User: The target is a putative PIN family toxin of a toxin-antitoxin system from Candidatus Roizmanbacteria: MIKVVLDTNIIVSAIVFGGKPRDIIYLIQEGKVQAFVSSFILYELKEVLTKKFNFNDEKLSEVEDLINKNFVSVSPKDSLKMIKSYPIDNKILEVAVESKADYLITGDKKHILPLKKIRKTKIVLAEEFLLTIKKGRSL

The starting binder is a nanobody: EVQLVESGGGQVETGGSLRLSCQASGSVFSRLDLAWFRQRPGKEREFVATIDGFLGFITYGSSVKGRFTISRDNAKSTVYLQMNSLKPEDTAVYYCYATLYGKSSWGQGTQVTVSS

Predicted starting complex, target first:
Amino acid sequence: MIKVVLDTNIIVSAIVFGGKPRDIIYLIQEGKVQAFVSSFILYELKEVLTKKFNFNDEKLSEVEDLINKNFVSVSPKDSLKMIKSYPIDNKILEVAVESKADYLITGDKKHILPLKKIRKTKIVLAEEFLLTIKKGRSL
Amino acid sequence: EVQLVESGGGQVETGGSLRLSCQASGSVFSRLDLAWFRQRPGKEREFVATIDGFLGFITYGSSVKGRFTISRDNAKSTVYLQMNSLKPEDTAVYYCYATLYGKSSWGQGTQVTVSS
């Protein structure tokens, strides 16, 4: 089964705006893709939804239930120092390494996407991931 | 494409209740974003309520909030509008509306008439 990590803003986009990011969540819910998360990603997700999108406690509870039901939680043991200009983004890379993800899905063209790869994890845009899965895999 | 058929309209007195239904066919119902709109005599079509297909988040128009309730039954491929405490200004043709992946569909509408 394909293993993925979604950066926080991909999850925000899926919840708030839909589109390609939401299509990936549907694949996860269908059991076609296995997704991983950390307490850091979940914390950052709730912070963004609260502060930028004014989610109340009821909506946040629905989001947390979605994540807990469909994502596998990991607790990365090792710190990474791949991104020096914005060290907090290393927290996302740590999840990809710990989970041995095949893909890290991100829209961060400044810090995360330029790495292209970390260990065996390929770093891609949401639309790139979906195209790859449609052409190369039975989905 | 999604086909939508509304029902449950009719005449009711002020303060009364009606429940509208909209049966959907064609597409994956559980993923549809569903809404009700209405068109009052001589006015533009206006938003009433929506329930999204992802997390079930609901939004109401200000004029109906607290009086109307939208709900969905995915097993029956049906969206409902429970209308309570009806007023004469709620008299309109009510339309079911669905969207999925940027494509939209409208029902043909059902008349609701609220008499004094």
């Amino acid at each position: 089964m394909i293993k993925v990590v979604l950066d926080t803003n991909i999850i925000v986009s899926a919840i708030v705006f839909g589109g390609k990011p939401r299509d990936i969540i549907y694949l996860i819910q269908e059991g076609k893709v296995q997704a991983f998360v950390s307490s850091f990603i979940l914390y950052e997700l709730k912070e963004v939804l609260t502060k930028k999108f004014n989610f109340n406690d009821e909506k946040l509870s629905e989001v947390e239930d979605l994540i807990n039901k469909n994502f596998v939680s990991v607790s990365p043991k090792d710190s990474l120092k791949m991104i020096k200009s914005y060290p907090i983004d290393n927290k996302i890379l740590e999840v990809a390494v710990e989970s041995k993800a095949d893909y890290l899905i991100t829209g961060d063209k400044k810090h995360i996407l330029p790495l292209k790869k970390i260990r065996k994890t390929k770093i891609v845009l949401a639309e790139e991931f979906l195209l790859t899965i449609k052409k190369g895999r039975s989905l | 494409e999604v086909q939508l058929v509304e029902s449950g309209g009719g005449q009711v007195e002020t303060g009364g209740s009606l429940r509208l239904s909209c049966q959907a066919s064609g597409s994956v119902f559980s993923r549809l974003d569903l809404a009700w709109f209405r068109q009052r005599p001589g006015k533009e079509r206006e938003f009433v309520a929506t329930i999204d297909g992802f997390l079930g988040f609901i939004t109401y128009g200000s004029s109906v909030k607290g009086r109307f309730t939208i709900s969905r039954d995915n097993a029956k491929s049906t969206v409902y509008l429970q209308m309570n405490s009806l007023k004469p200004e709620d008299t309109a043709v009510y339309y079911c509306y669905a969207t999925l992946y940027g494509k939209s569909s409208w029902g043909q509408g059902t008349q609701v008439t609220v008499s004094s």

Where do they meet?

Advisor: On a largely helical patch of the target. In the binder's CDR2, F54 rests against target I15, R22, I25, Y26 and L66, L55 against target L66, and F57 against target F55, K59 and E62. In CDR1, R31 lies on target Y26 and forms a salt bridge with E30. Numbering is sequential along each chain and follows no antibody scheme. Every structure and outcome here is a computed prediction, with no lab measurement behind it.

User: Each step starts from the incumbent, the best design so far. Does F to R at position 54 outperform the start?

Advisor: No, it is predicted to underperform. Binder F54 lies among several greasy target side chains, and with arginine no reliable pose emerges. A positive charge probably suits that patch poorly, especially beside target R22.

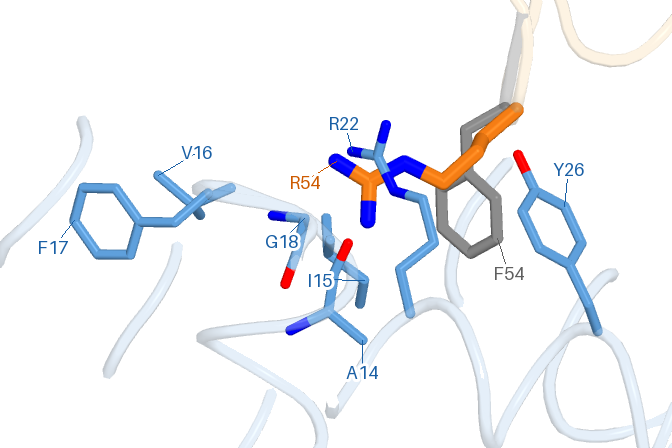
F to R at position 54, overlaid on the earlier pose, with the old side chain gray, the new one orange, and target residues including I15, R22 and Y26 blue. Dashes in these pictures mark polar contacts in a single prediction; the text goes by what most predictions agree on, which may be fewer bonds.

User: Quick check on G to E at position 53: gain, loss or wash?

Advisor: A predicted loss. Binder G53 only grazes target Y26, and the variant's placement is uncertain. So slight a contact does not explain the result.

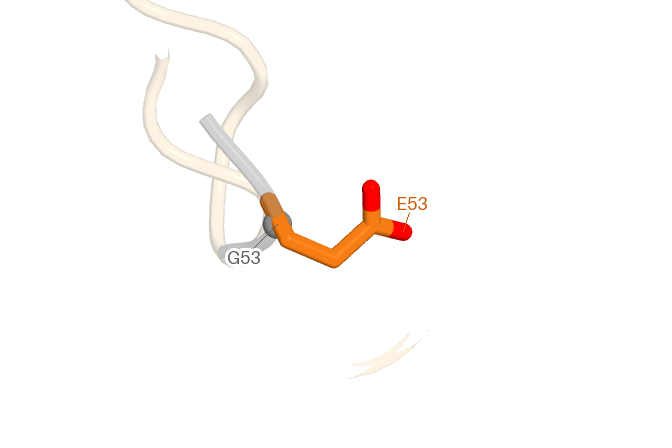
G to E at position 53, with no target residue near enough to draw.

User: Is binding preserved with R to I at position 31, F to D at position 57 and Y to S at position 101?

Advisor: No, predicted binding is reduced, with no dependable pose. The mutations remove the charge that pairs with target E30, the ring against target F55, and a CDR3 tyrosine that brushes target D23 and Y26. Any of them could be responsible.

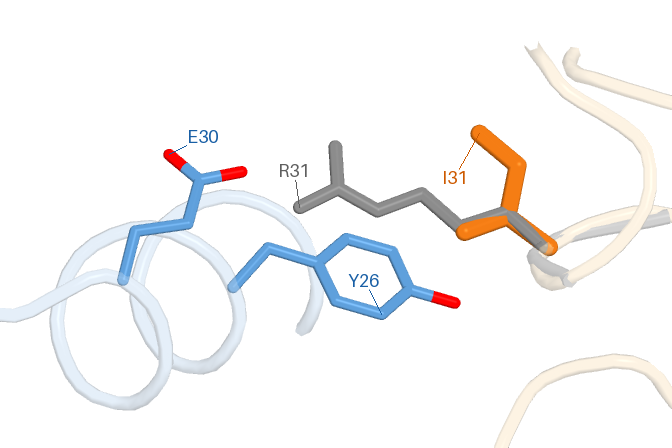
R to I at position 31, overlaid on the earlier pose beside target Y26 and E30.

User: Which way does affinity move with F to L at position 54?

Advisor: Upward in the prediction, making this the incumbent. Leucine keeps target I15, R22 and L66 but gives up I25 and Y26. Elsewhere, binder D33 gains a salt bridge with target R22, binder L55 reaches target V63, and binder Y101 settles against target D23. The smaller hydrophobic side chain may let its neighbors sit closer.

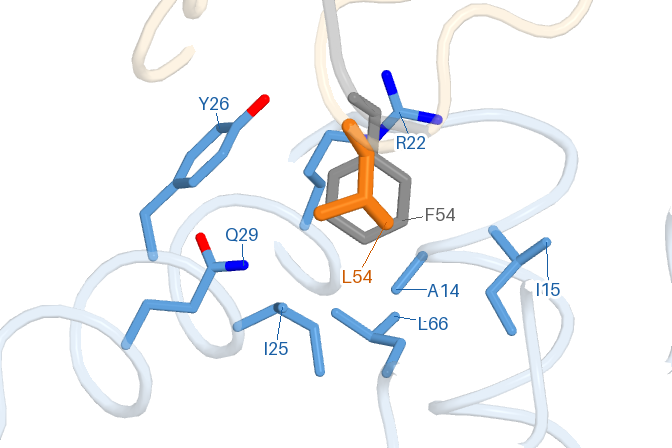
F to L at position 54, among target I15, R22, I25, Y26 and L66.

User: Does L to F at position 55 strengthen or weaken the complex?

Advisor: Neither, as modelled, so the incumbent stays. The ring keeps leucine's contacts with target V63 and L66 and adds I15 and E62, yet touching more brings no clear benefit here.

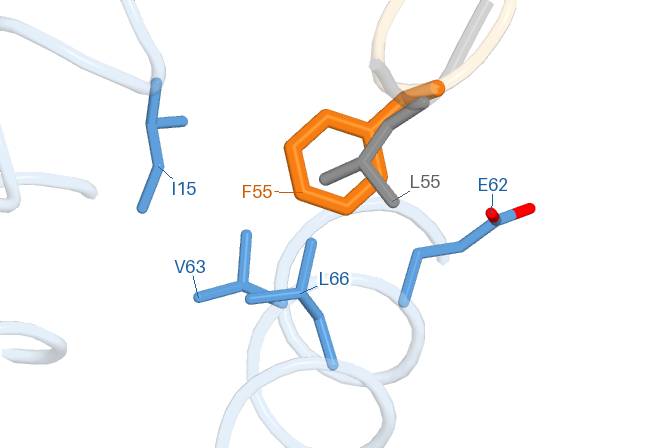
L to F at position 55, with target I15, E62, V63 and L66.

User: Gain, loss or no change from R to K at position 31?

Advisor: No predicted change, and arginine stays. Lysine packs less against target E30 but keeps that salt bridge, along with the packing and backbone hydrogen bond to target Y26. Either long, positive side chain seems adequate.

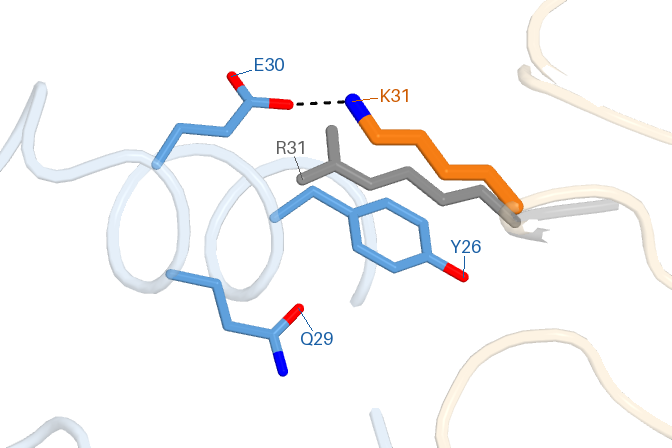
R to K at position 31, near target Y26, Q29 and E30.

User: Is it fair to say that L to S at position 54 beats the incumbent?

Advisor: No, it is predicted to do far worse. Leucine's packing against target I15, R22 and L66 gives way to an uncertain pose. Serine is probably too small and polar to fill that space.

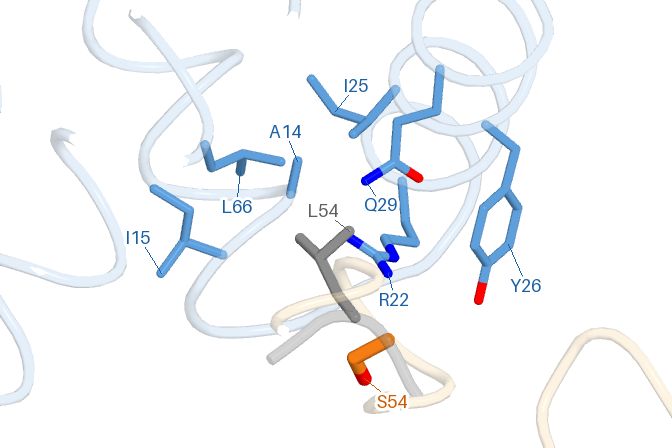
L to S at position 54, with target I15, R22 and L66.

User: Gain, loss or wash for L to F at position 55, F to Y at position 57 and Y to M at position 101?

Advisor: A computed loss, without a trustworthy pose. In the incumbent, binder L55 and F57 together cover target F55, K59, E62, V63 and L66, while binder Y101 meets target D23. The position 55 mutation is neutral alone, which points to the other two or to the combination.

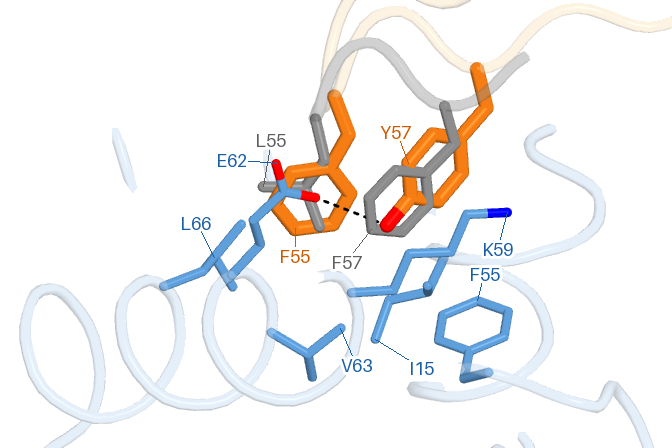
F to Y at position 57 and L to F at position 55, near target F55, K59, E62 and L66.

User: Does binding survive D to V at position 52, G to A at position 53 and L to F at position 55?

Advisor: It is predicted to survive and improve greatly, so all three carry forward. Binder D52 barely reaches target I15 and R22, whereas valine packs against target F17. Binder A53, like glycine, only skims target R22 and Y26. Binder F55 adds target I15, E62 and a backbone hydrogen bond to K59.

Binder D33 now also packs against target R22 and hydrogen bonds to the G19 backbone, and binder L54 gains target A14, while binder F57 loses target K59 and E62. Trading a charge for a greasy group near target F17 plausibly helps, but no single mutation can take the credit.

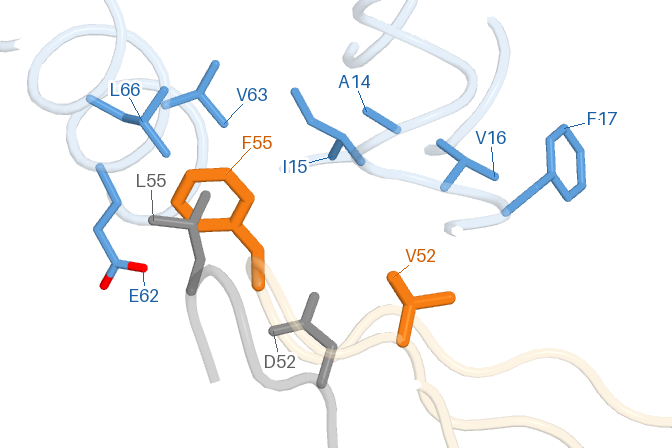
L to F at position 55 and D to V at position 52, with target I15, F17, E62 and L66.

User: Where does affinity go with L to W at position 54, T to E at position 99 and G to H at position 102?

Advisor: Sharply downward in the prediction, with no settled pose. Binder L54 now nestles among target A14, I15, R22, I25 and Y26, while CDR3 residues T99 and G102 make backbone hydrogen bonds to target R22 and D23, respectively. All three replacements are larger and may crowd these contacts, though their effects cannot be separated.

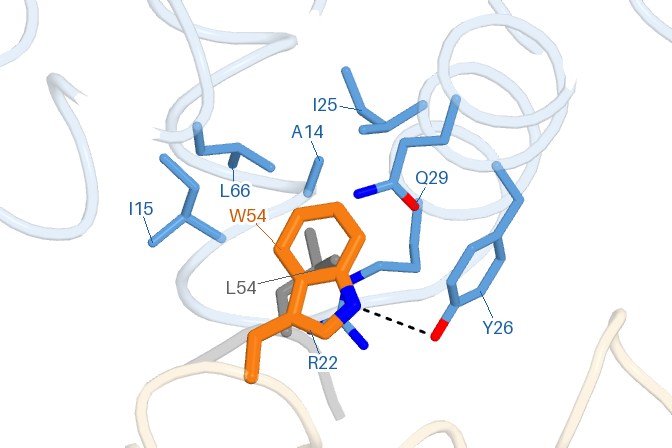
L to W at position 54, among target A14, I15, R22, I25 and Y26.

User: Is the complex stronger or weaker with F to Y at position 55?

Advisor: Much weaker, as modelled. Tyrosine adds a hydrogen bond to the backbone of target E62, but both it and binder L54 lose target I15. Accommodating the hydroxyl seems to cost more in hydrophobic packing than the bond repays.

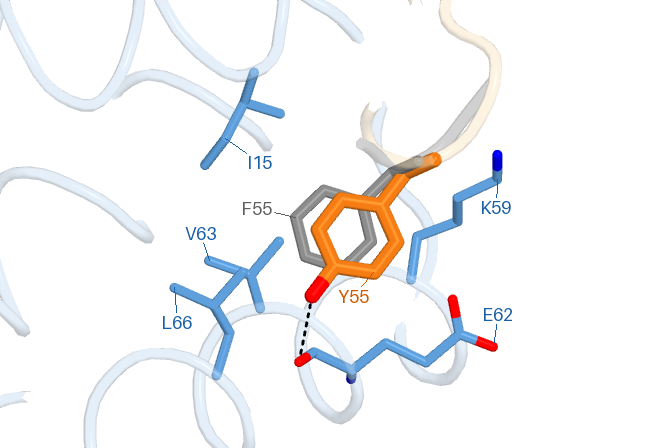
F to Y at position 55, beside target I15, K59, E62, V63 and L66.

User: Gain, loss or no change from Y to H at position 101?

Advisor: A large predicted loss. Tyrosine lies against target D23, Y26 and L27 and hydrogen bonds to E30. Histidine retains only the backbone hydrogen bond to target D23, presumably because its smaller ring cannot span that surface.

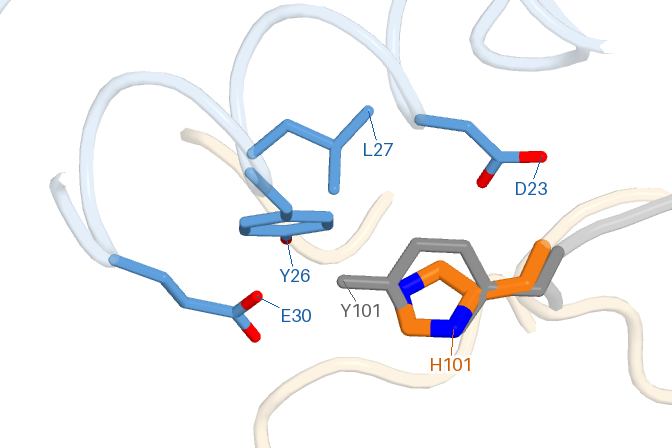
Y to H at position 101, with target D23, Y26, L27 and E30.

User: Does V to P at position 52 outperform the incumbent?

Advisor: No, its predicted binding is far poorer. Valine touches target F17, while the proline variant cannot be placed confidently. Proline restricts the backbone and lacks an amide hydrogen, so it may distort CDR2.

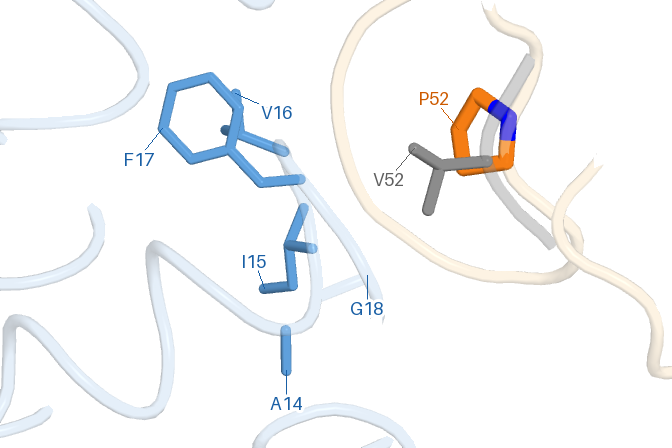
V to P at position 52, overlaid on the earlier pose near target I15, V16 and F17.

User: And F to Y at position 57: gain, loss or wash?

Advisor: A predicted gain, giving a new incumbent. Both rings contact target V16, F53 and F55, so the contacts do not explain it. This mutation is also part of an earlier losing trio, which shows why a grouped result cannot condemn each member.

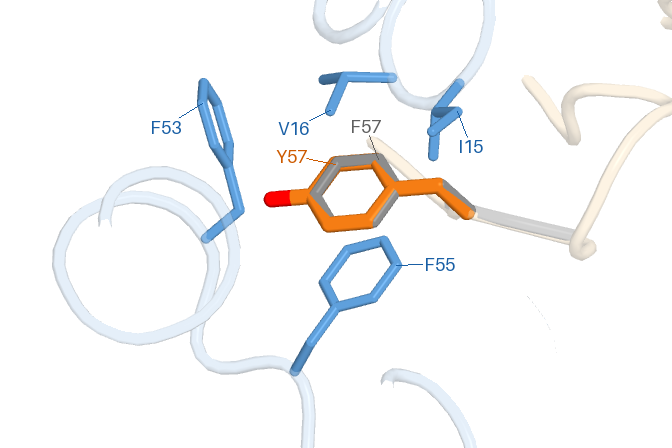
F to Y at position 57, with target V16, F53 and F55.

User: Is binding preserved with Y to N at position 57?

Advisor: No, it is expected to drop. Asparagine still touches target V16 and adds a hydrogen bond to its backbone, but loses target F53 and F55. Aromatic packing appears to be worth more here.

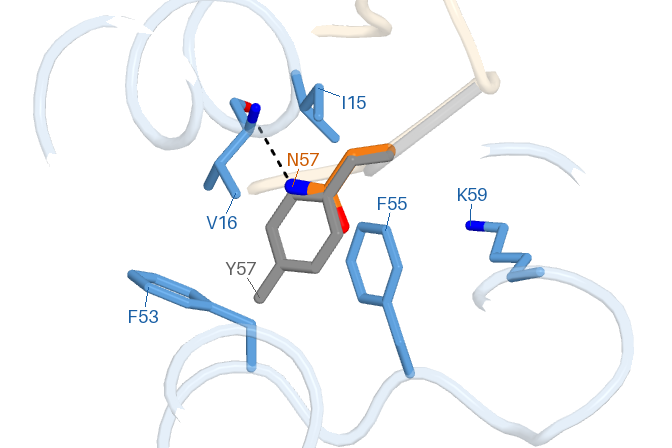
Y to N at position 57, near target V16, F53 and F55.

User: Which way does affinity move with R to Y at position 31, D to N at position 33 and L to F at position 54?

Advisor: Far downward, as computed, and no convincing pose remains. The binder loses the charges that pair with target E30 and R22, and regains a bulkier ring beside target I15. How much each matters is unresolved.

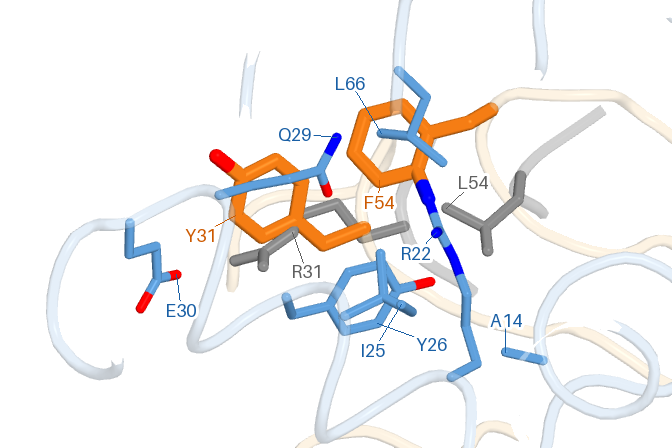
L to F at position 54 and R to Y at position 31, with target R22, Y26, E30 and L66.

User: Which design is best overall?

Advisor: The one carrying V52, A53, L54, F55 and Y57. It has a confidently modelled interface and is predicted to bind far better than the start: EVQLVESGGGQVETGGSLRLSCQASGSVFSRLDLAWFRQRPGKEREFVATIVALFGYITYGSSVKGRFTISRDNAKSTVYLQMNSLKPEDTAVYYCYATLYGKSSWGQGTQVTVSS

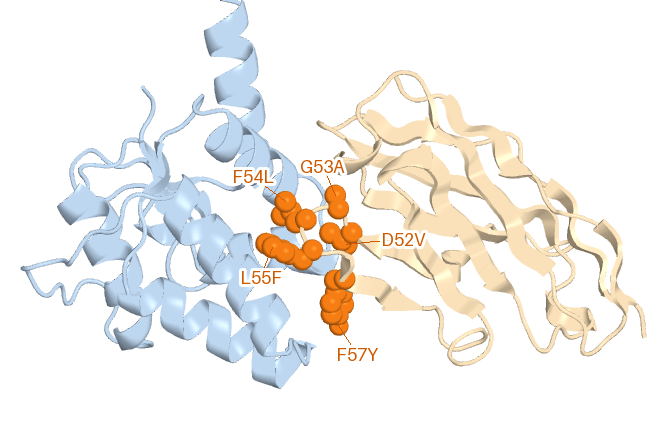
The final complex, with the target pale blue, the binder pale orange, and side chains that differ from the start as orange spheres.

User: What does this target want from a binder?

Advisor: The predictions favor a hydrophobic CDR2: valine at 52 against target F17, a medium-sized leucine at 54 beside target I15, phenylalanine at 55 against target I15, V63 and L66, and an aromatic ring, preferably tyrosine, at 57 against target V16, F53 and F55.

Around that core, the favored design pairs a positive residue at 31 with target E30, and aspartate at 33 with target R22, though position 33 is never varied alone. Its CDR3 makes backbone hydrogen bonds to target R22 and D23 and lays tyrosine 101 across target D23, Y26 and L27.

On the binder, the predictions disfavor proline at 52, glutamate at 53, charged or small polar residues at 54, histidine at 101, and trading packing for a hydrogen bond at 55 or 57.